# Side-chain recognition between a minibinder and an Hpt domain

The target is an Hpt domain-containing protein from Sinirhodobacter populi.

Target sequence: MLIDWKMVEDLHADIGTADFAEVVMLFLSEVEDVLNPITPGPLSSEELHFLKGSALNLGFVGLAGLCRDADAPDARMRRAMLQDTFVQSRNEFLARVGHYLRAVPAGEPVRSGTPPGFHLP

Starting minibinder: SLRASIRELLRKHGHYSRASLVMLKEMAREAARAEAAGDRAEYDEVLSRVRVLFRPHFEDGDEFERFIAELQEVVAAQAEYILEHGDPPND

Co-folded model of the target and the binder:
Amino acid sequence: MLIDWKMVEDLHADIGTADFAEVVMLFLSEVEDVLNPITPGPLSSEELHFLKGSALNLGFVGLAGLCRDADAPDARMRRAMLQDTFVQSRNEFLARVGHYLRAVPAGEPVRSGTPPGFHLP
Amino acid sequence: SLRASIRELLRKHGHYSRASLVMLKEMAREAARAEAAGDRAEYDEVLSRVRVLFRPHFEDGDEFERFIAELQEVVAAQAEYILEHGDPPND
Repeated sequence: MLIDWKMVEDLHADIGTADFAEVVMLFLSEVEDVLNPITPGPLSSEELHFLKGSALNLGFVGLAGLCRDADAPDARMRRAMLQDTFVQSRNEFLARVGHYLRAVPAGEPVRSGTPPGFHLP
Repeated sequence: SLRASIRELLRKHGHYSRASLVMLKEMAREAARAEAAGDRAEYDEVLSRVRVLFRPHFEDGDEFERFIAELQEVVAAQAEYILEHGDPPND
């Protein structure tokens, strides 16, 4: 299971559509920046903790689960596994709730594999 | 400010993201307004929603309860500000 949809729907109900869209755009941008930096290096323990917490905010339970695996084979394989799981999770997520983002004059669409800058002032 | 206090709280507990800041700041603002108005039922409801959203981030229940207690301190400070200076615009 990649997405806990009850968690996502509860969040949407709790904060409303406009804030939900903003949170989604921020989450997608922040995870993209960590997973696809201009100059990639090994993911630090701080970056893994950030990814885990961010994924749990949006019900990305598959991604969060991979952040807990201390026995990953090596740093390149770990980044690739997280990247692949994020792409799959994002695609499933946006297929269901992506229309909320297009209806709001919010941040930029997330680019696959290309790091945008931060969208906050 | 409320935003800065919430950012520091989230960073202290290792759960800061721009997304988590948006979520918690809005809920803290609602809780502060409820506290300033003496609306205990609304205050408790907002805090209950915060617990549901943030409980999965914490493996240690004692740390989670400290996070909630510290949030309540931030909310109380904002409520005092509202009572003294009026309800500020959304920050």

Every structure and every effect on binding described here is a computational prediction, not a measurement.

## The loop before helix 2 and the helical faces

The first variant carries the binder swap S17D and ranks worse than the starting design, which serves as the reference until a variant outranks it. The binder's S17 lies in the loop before helix 2, against the target's F50. With aspartate there, the binder cannot be placed reliably on the target. A likely reason is the cost of holding a charge beside an aromatic ring, partly away from water.

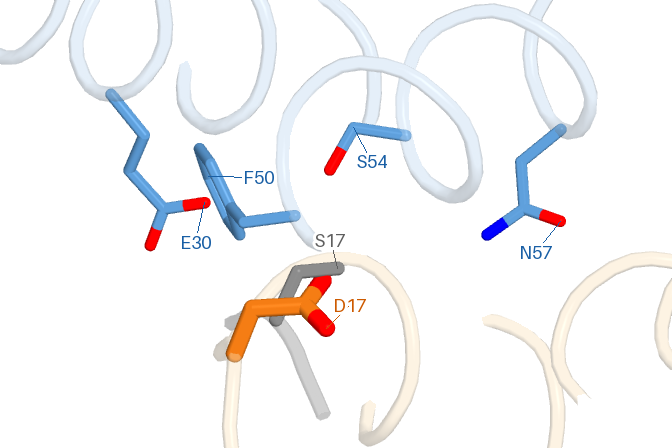
S17D is shown with the old side chain in gray, the new one in orange, and target residues E30, F50, S54 and N57 in blue. Only one of the repeated predictions is pictured each time, with dashes for its possible hydrogen bonds; only those that persist from model to model count as bonds in the text.

With E26D, in the binder's helix 2, predicted binding is essentially unchanged, and the swap is not kept. The glutamate sits close to the target's D19, another acid. The shorter aspartate makes contact with D19, but the two negative charges remain neighbors.

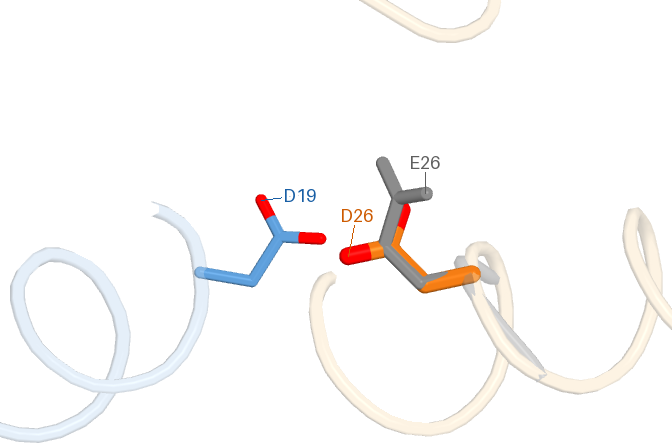
E26D is shown beside target D19, with the old binder laid onto the new pose.

The loop swap Y16F ranks about level with the reference. The binder's tyrosine has no consistent partner on the target, and phenylalanine only grazes target F50. A hydrogen bond also appears between binder S20 and target N57, without a clear benefit, so tyrosine stays.

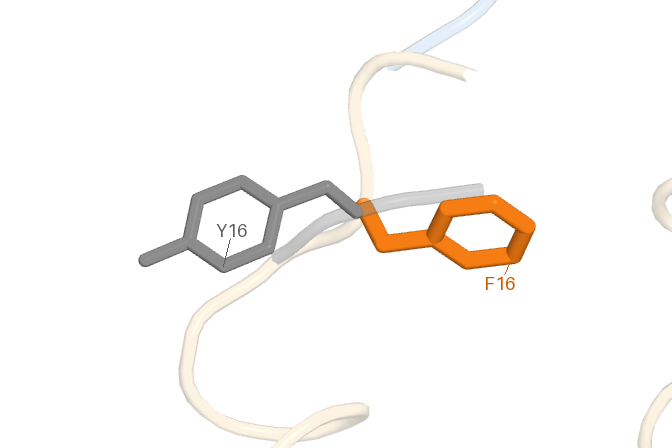
Y16F is shown with no target residue near enough to draw.

Predicted affinity holds steady with V22M, in helix 2. The binder's valine rests against target E22 and V23, and the longer methionine keeps these contacts while reaching target D19. The site seems to have room for a larger nonpolar side chain without rewarding it, and valine is retained.

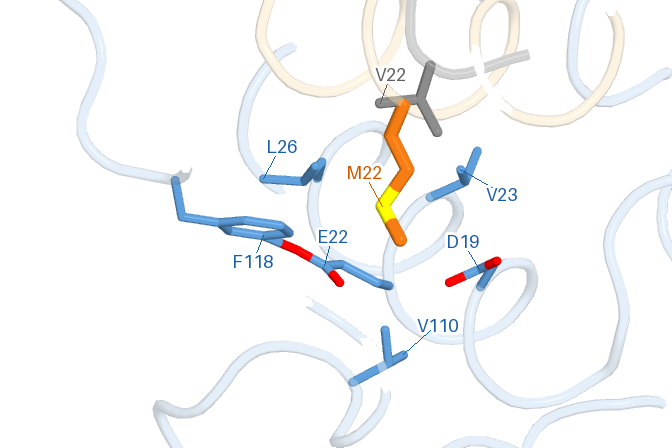
V22M is shown among target residues D19, E22, V23 and L26.

G14F, in the binder's loop, makes no appreciable difference to predicted binding and is set aside. Glycine lightly brushes target H49, whereas phenylalanine finds no lasting contact, so its added nonpolar surface appears to go unused. The hydrogen bond from binder S20 to target N57 turns up here too.

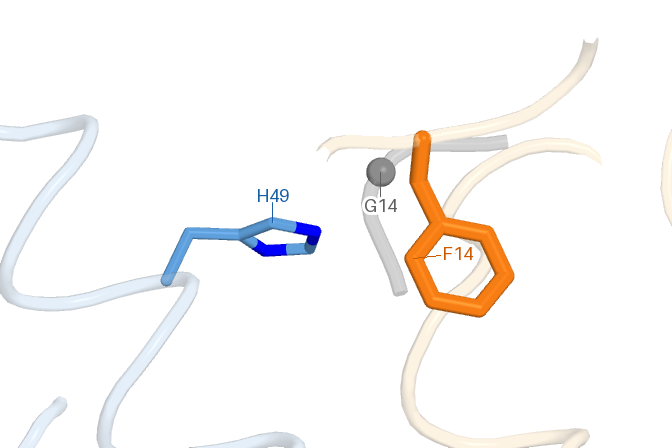
G14F is shown near target H49.

Reversing a charge on the binder's helix 3 with R49E leaves the ranking about the same. Arginine lies against target D14, and glutamate puts a like charge near that acid. Repulsion might be anticipated, and the contacts do not explain why no penalty shows. The reference keeps arginine.

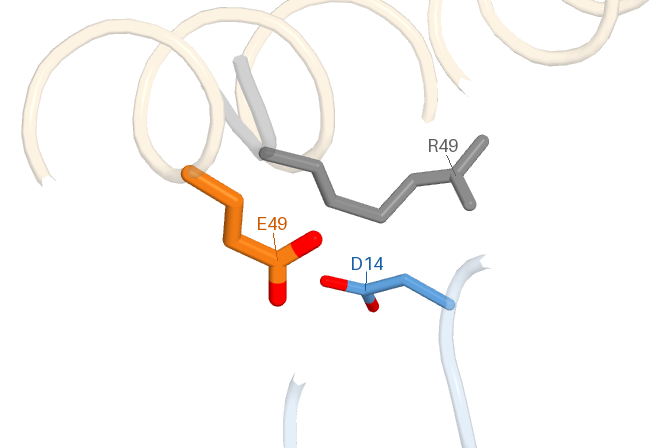
R49E is shown beside target D14.

## The start of helix 2 and its neighbors

Predicted binding is reduced by R18I. The binder's R18 leans on target L26, and a backbone hydrogen bond links it to target E30. The isoleucine variant yields no dependable model of the complex. Although isoleucine could suit a leucine partner, it is shorter than arginine and branches next to the backbone, which may spoil the fit at the start of the helix.

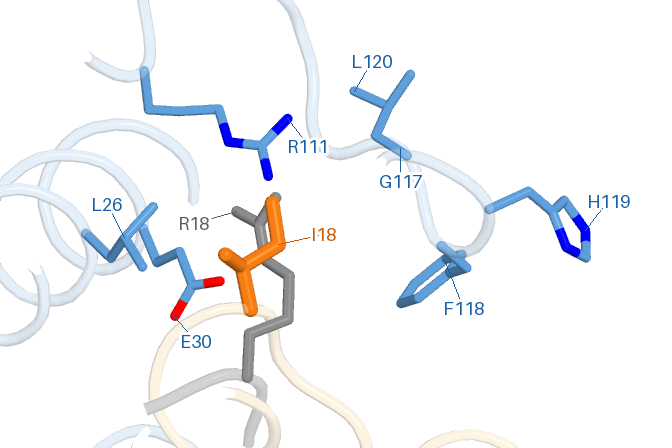
R18I is shown with target residues including L26, E30, F118 and H119.

The M23W variant ranks alongside the reference and does not replace it. In helix 2, the binder's methionine touches target L11, V23 and N57. Tryptophan keeps V23 and N57 but loses L11, while binder A19 gains contact with target L26. The larger hydrophobic group seems to be accommodated through a roughly even trade.

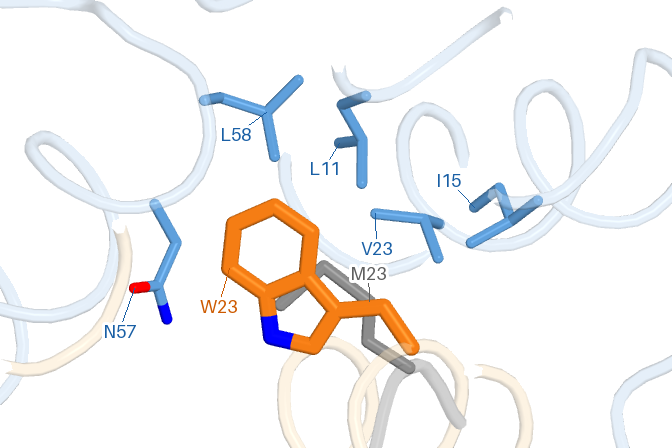
M23W is shown among target L11, I15, V23, N57 and L58.

A19L is expected to hurt binding. The binder's alanine sets its methyl group against target V23 and F27, and with leucine the binding arrangement becomes uncertain. Both side chains are nonpolar, so size is the likelier problem: helix 2 may approach the target too closely here to admit leucine.

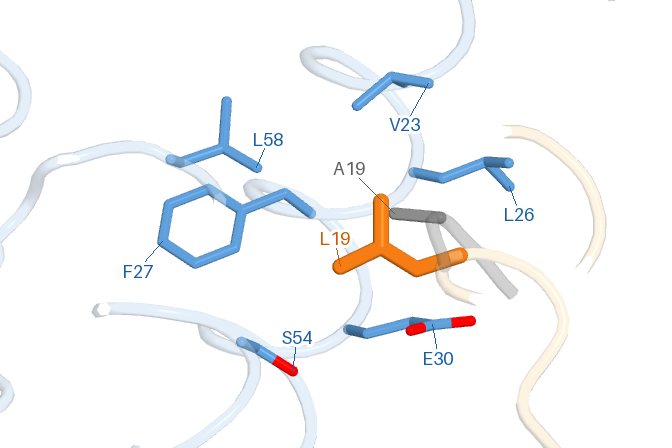
A19L is shown with target residues including V23, L26, F27 and E30.

With R49D, predicted affinity falls. The binder's arginine contacts target D14, whereas the aspartate variant has no well-defined position on the target. Charge alone cannot account for this, since glutamate is tolerated. Aspartate's shorter side chain may be less able to turn away from D14, or its lower helix propensity may unsettle helix 3.

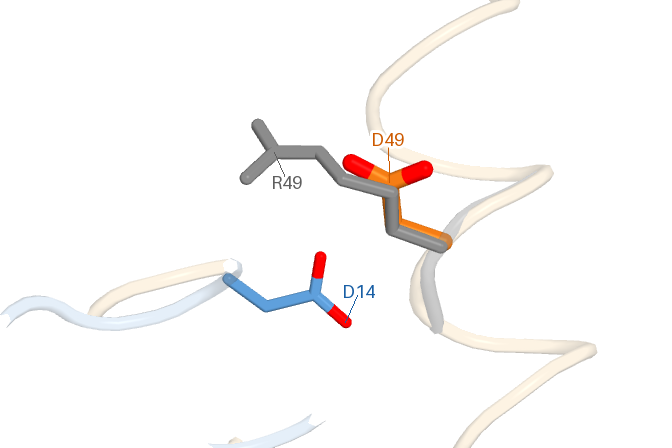
R49D is shown near target D14, with the variant laid onto the earlier design's pose.

The A19W variant ranks worse than the reference. A double ring replaces the binder methyl group that meets target V23 and F27, and no trustworthy complex emerges. Taken with the leucine result, this suggests a snug site where extra hydrophobic bulk holds the surfaces apart.

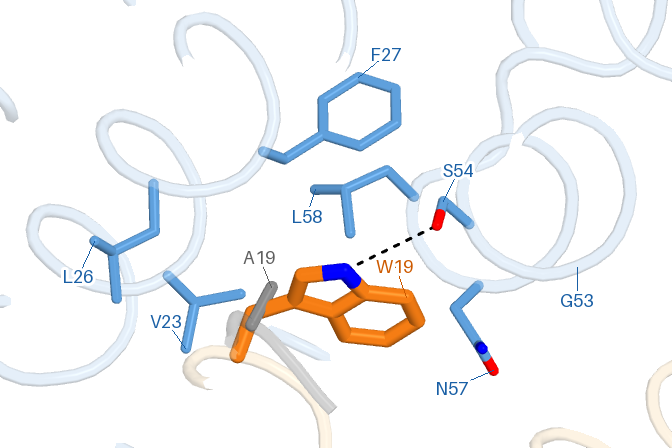
A19W is shown with target residues including V23, F27, S54 and N57.

S17K reduces predicted binding. Where the binder's serine nestles against target F50, lysine leaves the docking unresolved. Charges of both signs have now fared poorly at this position, which points to a preference for a small, neutral side chain.

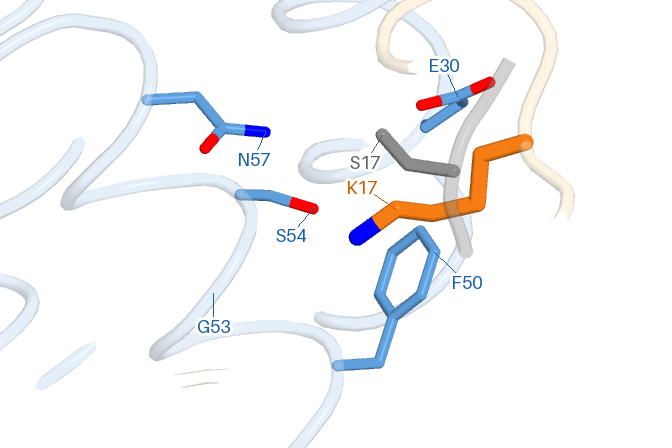
S17K is shown among target E30, F50, G53, S54 and N57.

Predicted affinity drops with M23E. The binder's methionine reaches target L11, V23 and N57, but the glutamate variant is modelled too uncertainly to assign contacts. Since bulky tryptophan is accepted, the probable cost lies in stripping water from a carboxylate to set it against leucine and valine.

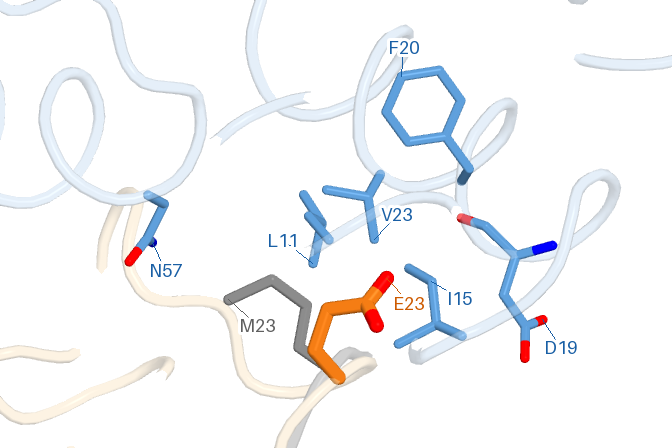
M23E is shown near target L11, I15, D19, V23 and N57, with the variant laid onto the earlier design's pose.

Y16E leaves predicted binding much as it was and is not carried forward. Neither tyrosine nor glutamate engages the target steadily from this binder loop position. Its acceptance of both aromatic and acidic residues fits a side chain outside the working interface.

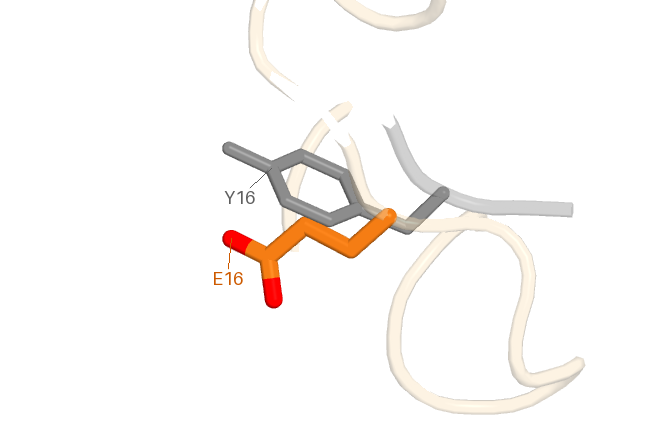
Y16E is shown with no target residue within drawing distance.

The R18V variant ranks below the reference, which is still the starting design. Binder R18 contacts target L26 and has a backbone hydrogen bond to target E30, while valine gives no reliable placement. Like isoleucine, valine is short, β-branched and uncharged, so these swaps cannot tell whether arginine's reach, shape or charge matters most.

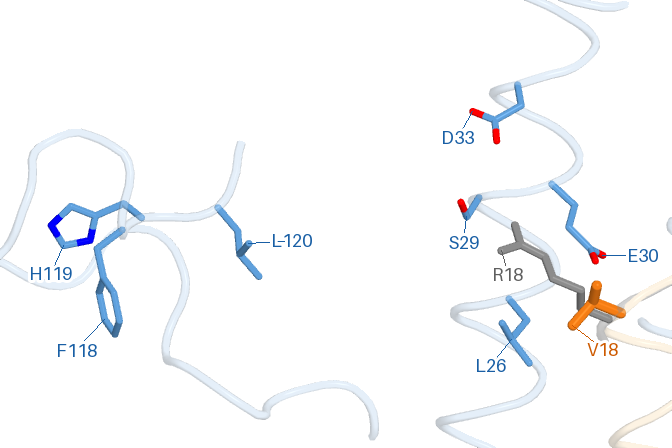
R18V is shown with target residues including L26, S29, E30 and D33.

## Along helix 2

With the binder swap E30Q, predicted affinity rises sharply, and this variant becomes the reference. The binder's E30, distinct from the target residue of the same name, has no stable contact across the interface. Glutamine forms a hydrogen bond to the backbone of target D14. Its amide can donate a hydrogen to a backbone carbonyl, which a carboxylate cannot, and the swap also removes a negative charge near an acidic stretch of the target. Both effects plausibly contribute.

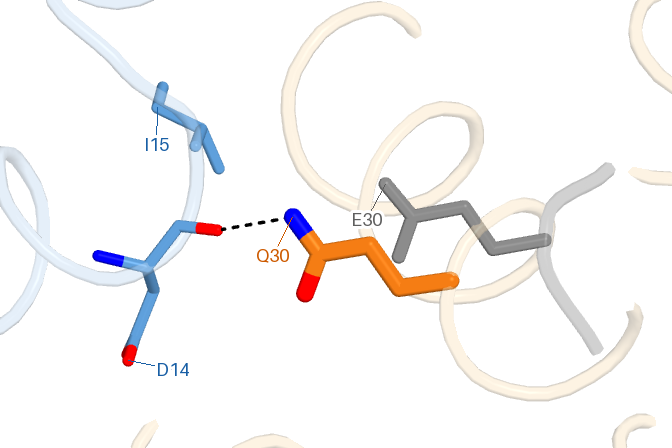
The binder swap E30Q is shown beside target D14 and I15.

Adding M23S to the new reference reduces predicted binding. Methionine sits against target L11, V23 and N57, whereas serine only skims target L11, I15 and V23. Elsewhere, binder A19 gains contact with target F27 and a backbone hydrogen bond to target E30, and binder L53 meets target N57. These gains apparently cannot replace a large nonpolar side chain, which methionine and tryptophan both supply.

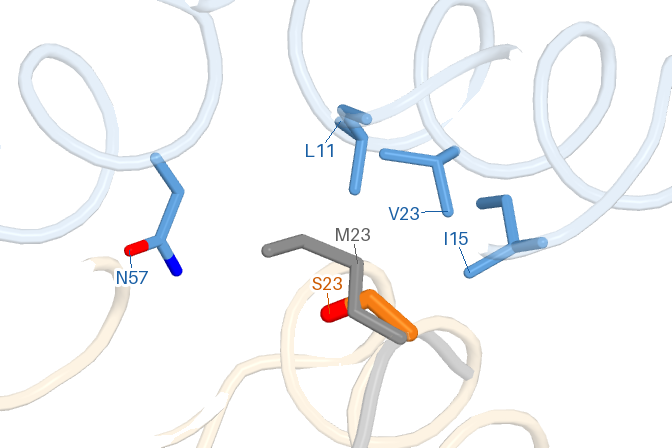
M23S is shown among target L11, I15, V23 and N57.

V22K ranks worse than the E30Q reference and is dropped. Here the binder's valine contacts target D19, E22 and V23. Lysine keeps these, reaches target L26 and forms salt bridges with D19 and E22, while binder A19 gains contact with target F27 and a backbone hydrogen bond to target E30. However, binder M23 loses its contact with target V23. Exposed salt bridges often return little after the cost of shedding water, and these may not repay the disturbed nonpolar packing. The tolerance of methionine at position 22 implicates charge more than length.

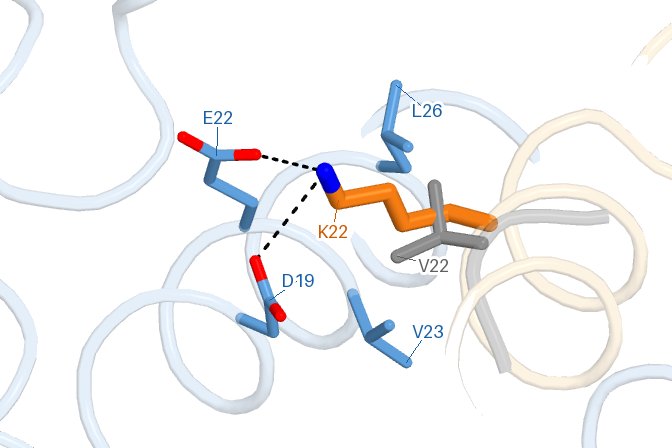
V22K is shown among target D19, E22, V23 and L26.

## The loop after helix 3

Predicted binding is greatly improved by E59R, which joins E30Q in the reference. The binder's glutamate makes only glancing contact with target K52. Arginine instead lies along target H49 and hydrogen-bonds to both the side chain and the backbone of target S45, a role suited to its long stem and donor-rich tip. Farther away, binder S17 gains a hydrogen bond to target E30, and backbone hydrogen bonds link binder A19 to target E30 and binder L53 to target N57. The benefit may therefore include better seating of the whole binder.

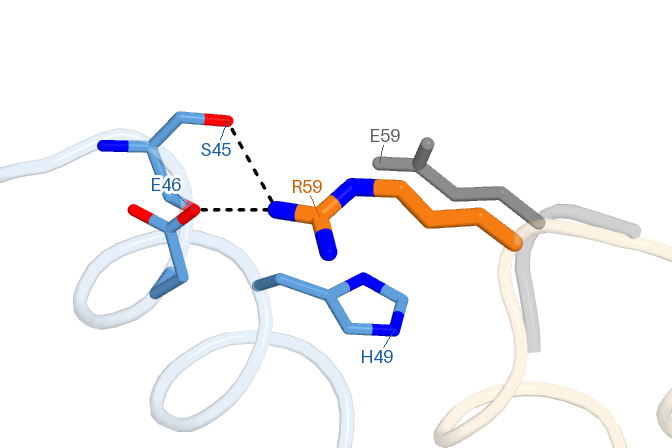
E59R is shown with target S45, E46 and H49, with the old binder laid onto the new pose.

## The interface as a whole

The best design of the series is E30Q/E59R, which ranks far better than the start and has a confidently predicted interface.

Final sequence: SLRASIRELLRKHGHYSRASLVMLKEMARQAARAEAAGDRAEYDEVLSRVRVLFRPHFRDGDEFERFIAELQEVVAAQAEYILEHGDPPND

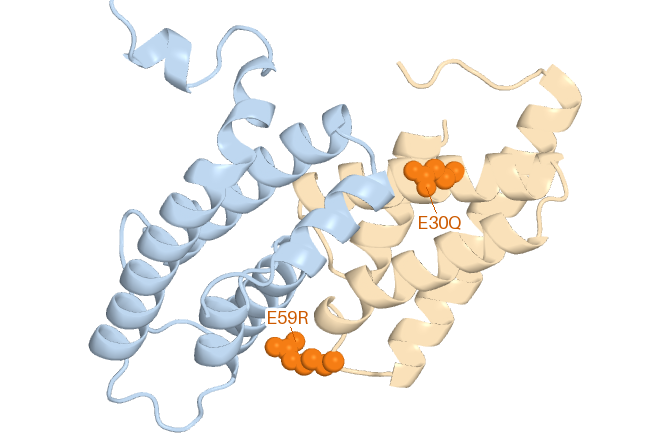
The whole final complex is shown with the target in pale blue, the binder in pale orange, and the side chains changed by E30Q/E59R as orange spheres.

The predictions favor a nonpolar center on the binder's helix 2, matched in size to the target surface. In the final model, binder A19 meets target L26 and F27 and is best kept small, avoiding leucine and tryptophan. Binder M23 covers target L11, V23 and F27, where a large hydrophobic residue is preferred to serine or glutamate. At binder position 22, valine or methionine fares better than lysine, despite the target acids nearby.

At the entrance to that helix, they favor retaining binder S17 and R18, both hydrogen-bonded to target E30, the latter through the backbone. Charged replacements at 17 and β-branched ones at 18 are expected to hurt. On helix 3, binder R49 ends with a salt bridge to target D14; in the starting design, glutamate is tolerated there but aspartate is not. Binder L53, P56 and H57 contact the target around G53, L56 and N57, though no variant tests them. The swaps tried at binder positions 14, 16 and 26 matter little.

The large predicted gains come from the edges of the interface, where weakly engaged glutamates give way to hydrogen-bond donors that reach the target's backbone. The favored binder thus keeps its closely fitted nonpolar center free of added charge, with glutamine at position 30 facing target D14 and arginine at position 59 facing target S45 and H49.